Scientist: How does a small helical protein grip a surface made mostly of loops, where arginines, asparagines and exposed backbone are all content to interact with water? That is the problem at this site on bacterial tRNA-specific adenosine deaminase, and we begin with a 94-residue minibinder.

Target: MDDMYWMEQALEQARRAQAVGEVPVGAVLVADSRVIGTGRNAPVSTRDPTAHAEIGALRSAADARGNYRLPGTVLYVTVEPCTMCVGAIVHARVARVVFGAAEPKAGASDLFADARYNHRVAVTGGVLAEECGALLSAFFRSRRGSV

Starting binder: MSEEKEELAKALAALEYAEDQADLSEDEAELVQKLDKEEEKLMKKLNPEENREANKLLAEGTPEELKKGFEIYKKLGGSDDPEFLEKLAKIFDQ

Predicted structure:
Amino acid sequence: MDDMYWMEQALEQARRAQAVGEVPVGAVLVADSRVIGTGRNAPVSTRDPTAHAEIGALRSAADARGNYRLPGTVLYVTVEPCTMCVGAIVHARVARVVFGAAEPKAGASDLFADARYNHRVAVTGGVLAEECGALLSAFFRSRRGSV
Amino acid sequence: MSEEKEELAKALAALEYAEDQADLSEDEAELVQKLDKEEEKLMKKLNPEENREANKLLAEGTPEELKKGFEIYKKLGGSDDPEFLEKLAKIFDQ
């Protein structure tokens, strides 16, 4: 399975966030050719400022594995991770992050290379970027037309 | 939990401890990467409850107790990379 296949799975999680009125960001964590964790953006519905898709996927996988360390895994997320999520991804020892749409204001994927981190995360961006970005654009357009 | 699984959990906790020490020290990125790979191998031999036991051992264990886990890791065959084992031994020696 290639990166596009797994990003489609992250997009499905993003659509679930959209369906409940959350900003549509989705994530899946992959190991051994299978999804071992999923997450979607949910800070409003959970009243949790840390409930980003990436955090949800990491928590889901860590709970299933019984360990917060997730080496040998690849995280797919539909939008470039913010500073908070970069830190979480590094602490979980994720091997590689693949993101869809760049986030020019809050995106922090360059931080993975920061010298203060001893753990290196391989980074790939732009996978299904247009589809991922279109979902965000559509969400914000629909918000302007409703209460 | 079987005695074999208890030993694997102790070995895993020791490697996780060593990785935490390497994260705090300067210029150990290669060591951390090797530790991640060794940890993954051990995690795959443990079910979720056995992995939680390793996490508990890491959180609650003394450095001396975690050093015993490193001796178990070596007993179980460990690694044939002498530079890696030397770096680990330094972490557990002081």

Colleague: Any polar group that gets buried needs a partner to make up for the water it loses. All the structures and binding effects we discuss are computed, not measured. In the starting model, binder helix 1 faces target N67, R69, R93 and N118. Helix 2 runs from target H119 past P71 to D32, and helix 3 lies along target A64 to N67.

Scientist: Taking that design as the parent, what does L12Q+E16D in helix 1 do?

Colleague: The calculation strongly disfavors it. In the parent, binder E16 hydrogen-bonds to target N67 and rests against R69, while L12 only grazes N67. The mutant has no reliable pose, so its contacts are unknown. Aspartate may be too short, but either replacement could be responsible.

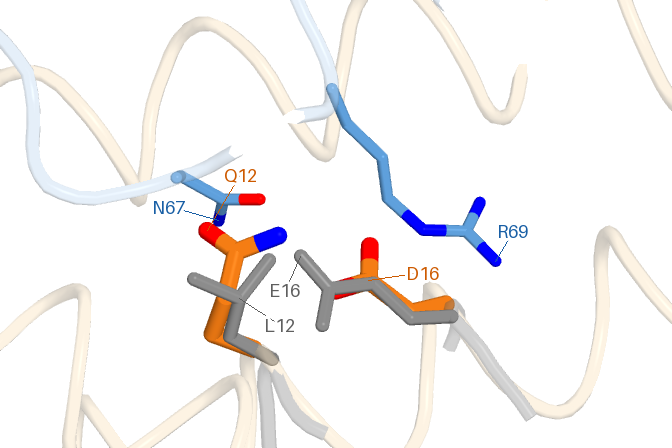
L12Q+E16D near target N67 and R69, with old side chains in gray, new ones in orange and target residues in blue. These views use one predicted model apiece and draw its polar contacts as dashes; the discussion ignores those that don't recur across predictions.

Scientist: And D36E, in helix 2?

Colleague: It is favored by the calculation and becomes the parent. Glutamate keeps the hydrogen bond to target H119 but gives up aspartate's packing on P71 and R93. Elsewhere, binder L24 meets target R120 and L58 meets R69, although V32 leaves target N118 and E40 approaches the like-charged target D32. The extra methylene may let the helix settle differently while still reaching the histidine.

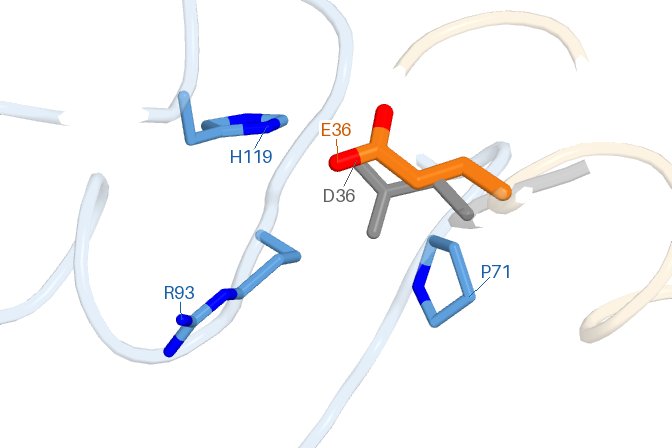
D36E with target P71, R93 and H119.

Scientist: What about E36D+N47T, which includes a loop position?

Colleague: That mutant is disfavored, so E36 stays. Aspartate still bonds to target H119 and touches P71 again, but the contacts made by binder L24 and L58 disappear. Either residue at binder position 47 only brushes target R65. I suspect the shorter acid, though this pair cannot establish that.

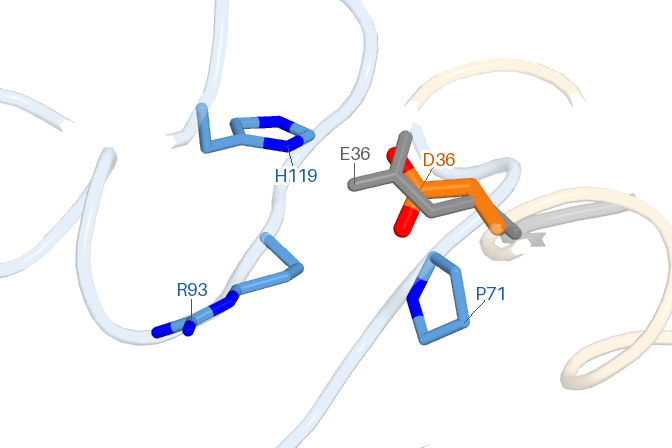
E36D beside target P71, R93 and H119.

Scientist: How does S25K fare, in the loop after helix 1?

Colleague: The calculation favors it, and it is carried forward. Serine has no lasting contact, whereas K25 makes a backbone hydrogen bond with target N118. Binder A22 and E28 gain such bonds too, and D23 pairs with target R93, while L24 loses its packing on N118, H119 and R120. I infer that the loop is repositioned, since lysine's charge has no evident partner.

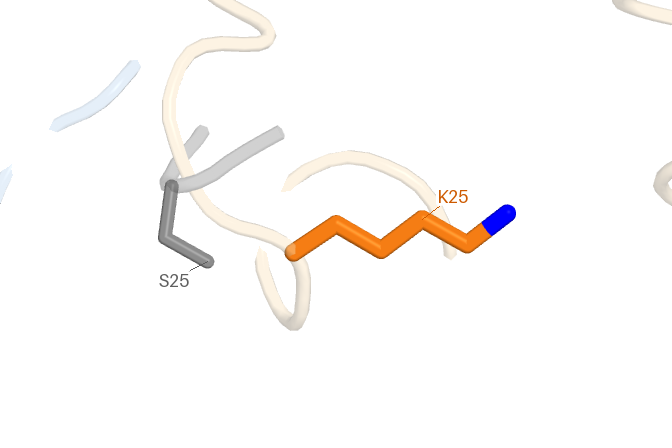
S25K, with the old binder laid onto the new pose and no target residue near enough to be drawn.

Scientist: And L35I+R52E, in helices 2 and 3?

Colleague: This pair is favored and gives us a new parent. Binder position 35 has no persistent target contact either way, and E52 keeps arginine's packing and backbone-to-backbone hydrogen bond with target G66. The differences lie elsewhere: binder E16 gains a salt bridge to target R69 and E36 gains one to R93, while D20 releases R93 and N55 stops packing on N67. A more negative binder may suit this arginine-rich surface, but neither replacement can be credited alone.

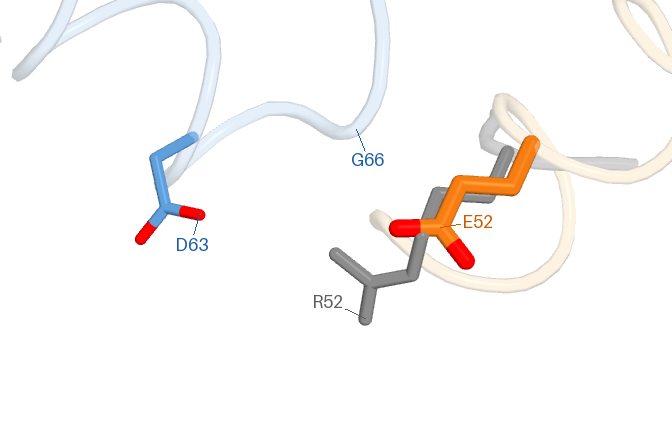
R52E near target D63 and G66.

Scientist: What happens with K44N, in helix 2?

Colleague: The calculation is essentially indifferent, and K44 stays. Lysine forms a salt bridge with target D32, which asparagine scarcely reaches. That bridge seems to add little, perhaps because water satisfies both charges nearly as well.

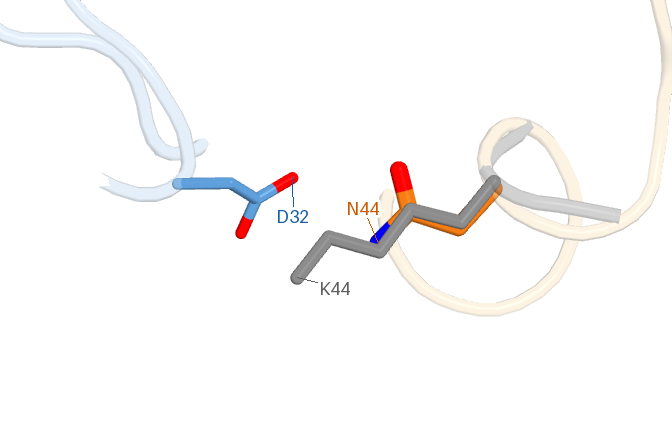
K44N opposite target D32.

Scientist: Suppose E36D is made by itself.

Colleague: It is disfavored by the calculation. Aspartate retains the hydrogen bond to target H119 and some packing on R93, but loses the R93 salt bridge and the packing on H119. Binder D20 takes up R93, and A29 leaves target R120. The charge is unchanged, so length appears to matter: glutamate can engage the arginine and the histidine together.

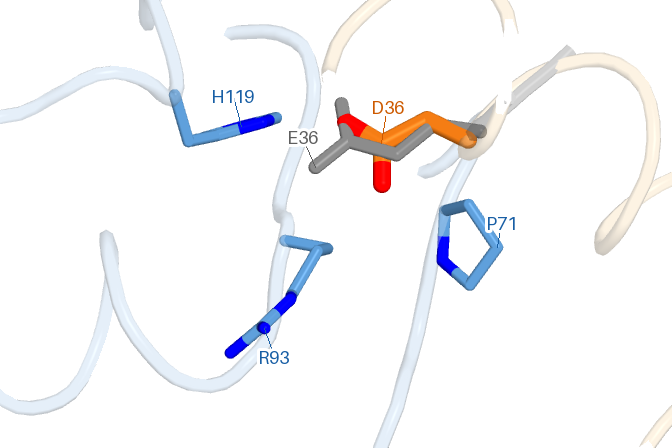
E36D in relation to target P71, R93 and H119.

Scientist: How about E40Y+N51S, in helices 2 and 3?

Colleague: The calculation disfavors the combination. Tyrosine keeps glutamate's contact with target P71, adds G72 and hydrogen-bonds to target D32. Serine preserves asparagine's hydrogen bond to target N67 but not its packing on G66 and N67. Also lost are binder K44's salt bridge, E52's backbone bond to target G66 and V32's contact with H119. The ring's gains may not cover a looser helix 3, though the two effects cannot be separated.

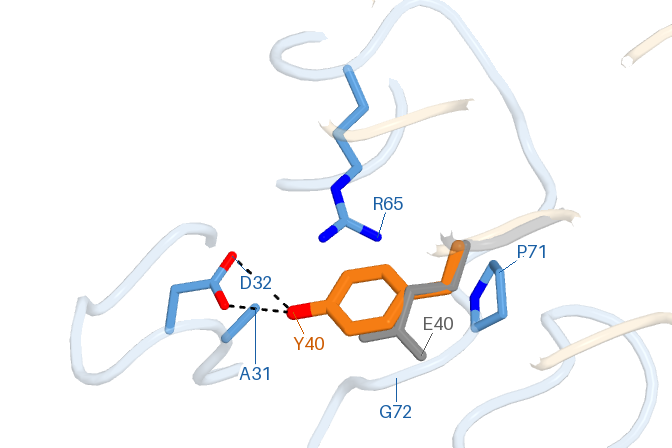
E40Y among target A31, D32, R65, P71 and G72.

Scientist: And M43W+L58E, in the same helices?

Colleague: That one is heavily disfavored. Methionine lies on target N67 and P71, while tryptophan contacts R65 and P71. E58 makes a salt bridge to target R69, which leucine hardly reaches. However, binder D23 and E36 lose their bridges to target R93, D20 gains one, and E40 leaves P71. The rigid indole might displace helix 2, but the glutamate could share the blame.

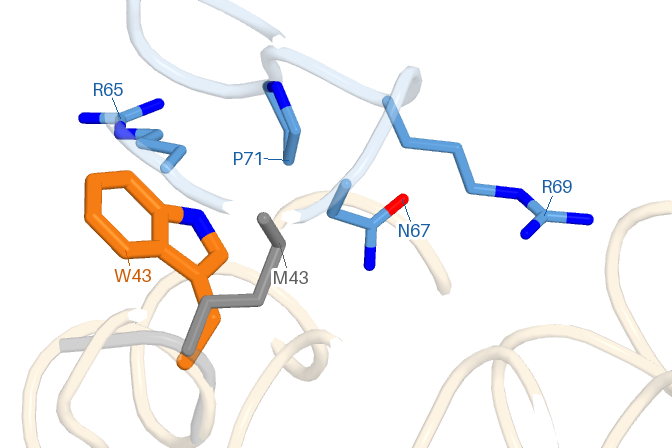
M43W with target R65, N67, R69 and P71.

Scientist: What is the prediction for E16P+E36F?

Colleague: It is strongly disfavored, and no dependable pose emerges. The mutant removes the acids that pair with target R69 and R93 and hydrogen-bond to N67 and H119. Phenylalanine cannot supply those bonds, and proline tends to disrupt a helix, so both replacements are plausible causes.

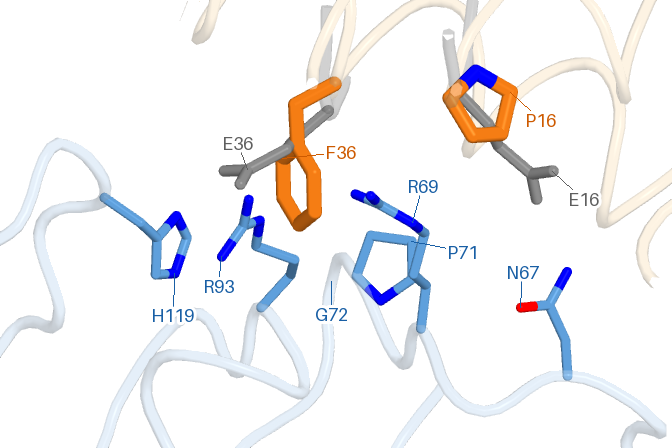
E16P+E36F with target N67, R69, P71, G72, R93 and H119.

Scientist: And D23T+E36I, in helices 1 and 2?

Colleague: The calculation disfavors this by a wide margin. Isoleucine still packs on target R93 and H119, but without glutamate's salt bridge or hydrogen bond. T23 trades aspartate's R93 bridge for a backbone bond to target N118, while binder A22 and E28 lose theirs. New polar contacts from binder D20, Q33 and N55 apparently cannot make up for removing both acids around the arginine.

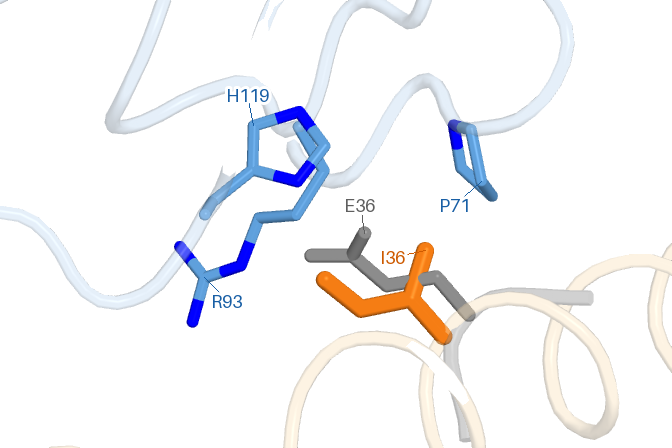
E36I against target P71, R93 and H119.

Scientist: Does E26V, in the first loop, change anything?

Colleague: Yes, it is disfavored. Both residues only skim target N118, so direct contacts do not explain it. Binder A22 loses its bond to N118, V32 leaves target H119 and E36 loses its R93 bridge, while D20 and D23 pick up R93 and N118, respectively. Valine's branching may alter the loop's preferred shape.

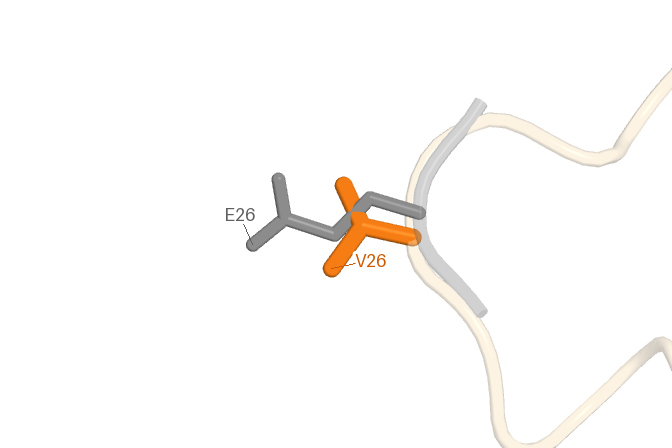
E26V, with no target residue close enough to be drawn.

Scientist: Back in helix 1, what about E16F alone?

Colleague: The calculation disfavors it. The ring lies against target N67 and R69, but glutamate's hydrogen bond and salt bridge are gone. Binder N51 also loses its bond to N67, and D23 and E36 give up target R93 as D20 takes it. Packing seems a poor substitute for a carboxylate here.

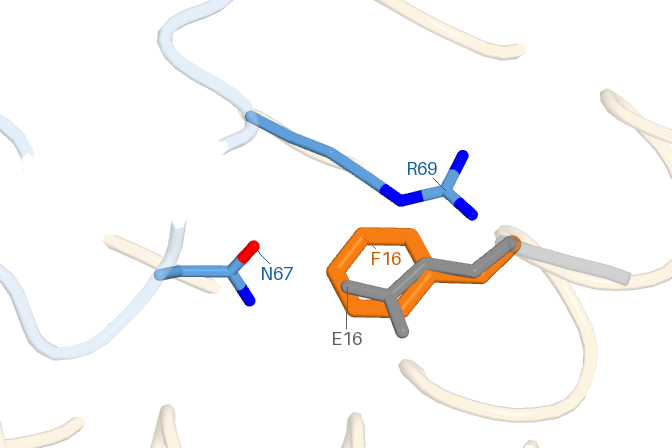
E16F next to target N67 and R69.

Scientist: And E16Y?

Colleague: Relative to the parent, it is strongly disfavored. Tyrosine keeps a hydrogen bond to target N67 and packs on R69, yet cannot form the salt bridge. Binder A22, D23 and V32 also lose contacts with target N118, R93 and H119, respectively. Both rings lack the charge and add bulk, which may explain their shared direction. The contacts do not clearly show why tyrosine's penalty is larger.

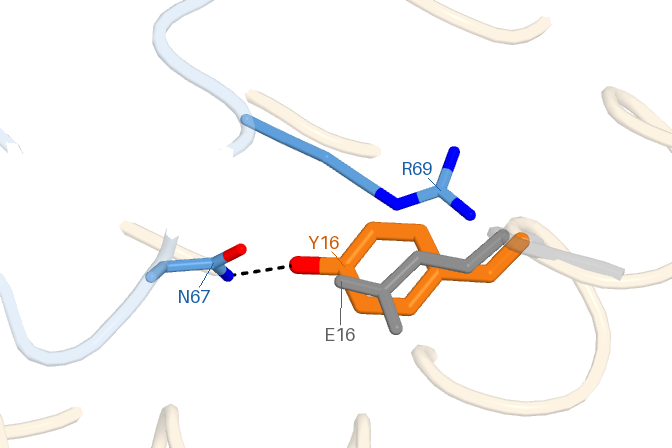
E16Y next to target N67 and R69.

Scientist: How does the binder respond to V32A, in helix 2?

Colleague: The mutant is sharply disfavored by the calculation. Valine packs on target N118 and H119, but alanine reaches only N118. A helical turn away, binder E36 loses its bridge to target R93, and D20 gains one. The valine probably fills space beside the histidine and steadies the neighboring polar contacts.

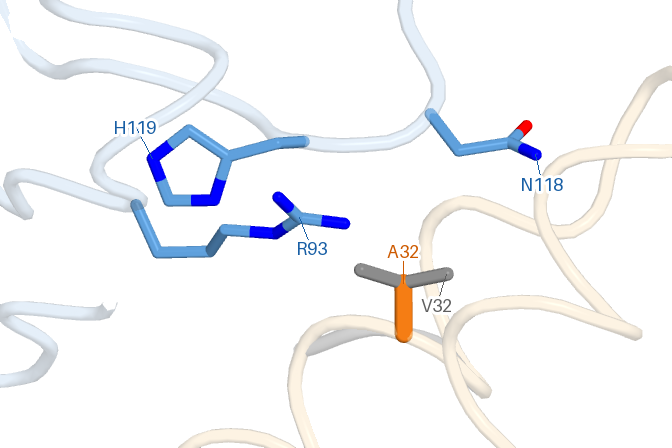
V32A with target R93, N118 and H119.

Scientist: What comes of E36R+N55Q?

Colleague: The calculation strongly disfavors it and finds no convincing pose. Binder N55 has only glancing contact with target G66, N67 and Y68, whereas E36 bonds to R93 and H119. A positive charge facing R93 is the likelier problem, although the glutamine's effect is not isolated.

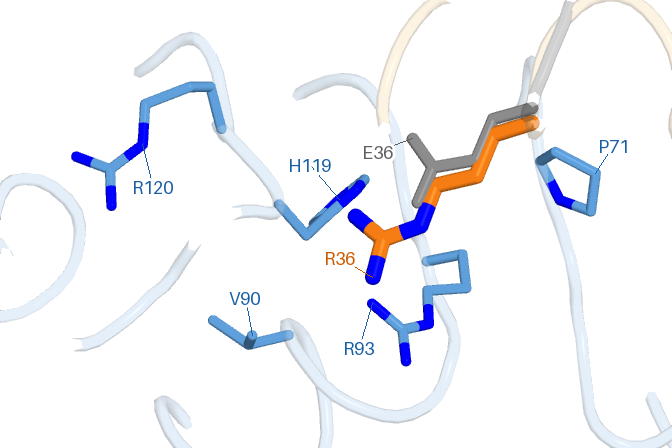
E36R, with the mutant laid onto the parent's pose, near target P71, V90, R93, H119 and R120.

Scientist: And L58K, in helix 3?

Colleague: It is neither favored nor disfavored to any real degree, so L58 remains. Leucine is at the fringe of target R69, and lysine brings a like charge close to it. Meanwhile, binder E39 gains a salt bridge to R69 and E16 a backbone hydrogen bond. These may offset the repulsion, or the flexible lysine may simply cost little.

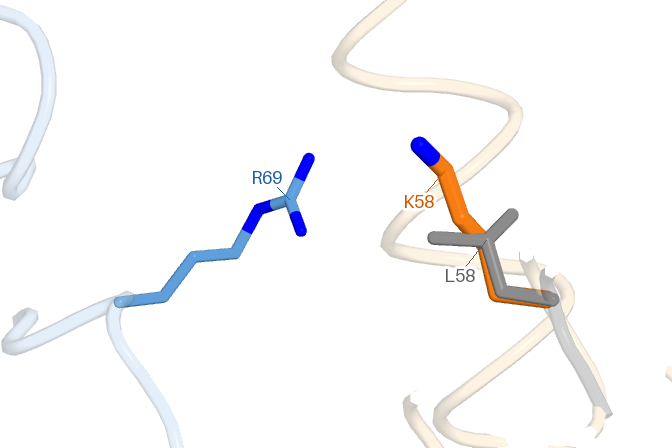
L58K near target R69.

Scientist: What about K25F+D27V, both in the first loop?

Colleague: They are strongly disfavored together. F25 loses lysine's backbone bond to target N118, and binder position 27 stays marginal to N118 with either residue. Binder A22 and E28 lose their N118 bonds as D23 and E26 form others, and D20 replaces D23 on target R93. Two hydrophobic replacements may reshape this polar loop, though their individual roles are unclear.

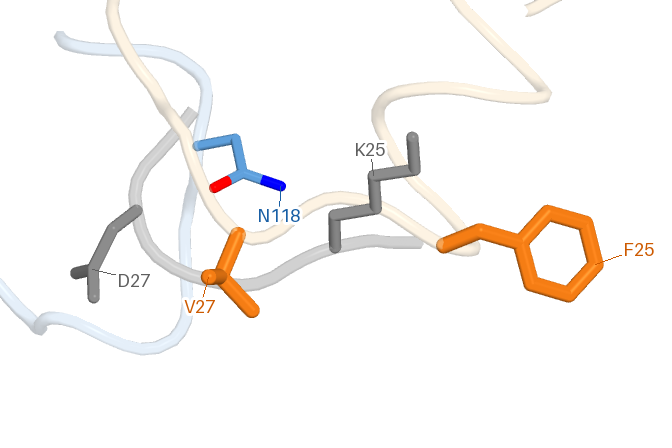
K25F+D27V beside target N118.

Scientist: Which design comes out best overall?

Colleague: The one carrying S25K+L35I+D36E+R52E. The calculation favors it far above the start, and its predicted interface is confident.

Final binder: MSEEKEELAKALAALEYAEDQADLKEDEAELVQKIEKEEEKLMKKLNPEENEEANKLLAEGTPEELKKGFEIYKKLGGSDDPEFLEKLAKIFDQ

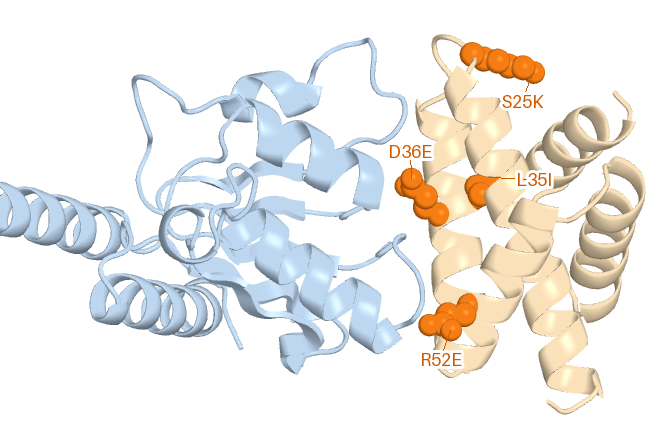
The final complex, with the target in pale blue, the binder in pale orange and side chains that differ from the start as orange spheres.

Scientist: So what does this target want from a binder?

Colleague: The predictions favor well-placed acids. Binder E16 spans target N67 and R69, and E36 spans R93 and H119, with E19, D20 and D23 adding salt bridges to those arginines. Placement seems to count for more than charge alone, since a bridge from binder D20 to target R93 recurs in disfavored mutants.

They also favor valine's bulk at binder position 32, against target N118 and H119, and a polar loop containing K25 and E26, around which backbone hydrogen bonds hold N118. Binder E40 and M43 cover target P71, while P48, N51 and E52 follow target A64 to N67, though those positions are not varied singly. Binder positions 44 and 58 look more tolerant.

On these predictions, avoid aromatic rings at binder position 16, a shorter acid at 36, a smaller side chain at 32 and hydrophobic replacements in the first loop. Every mutant that removes the negative charge at 36 is strongly disfavored too, though each carries a second replacement.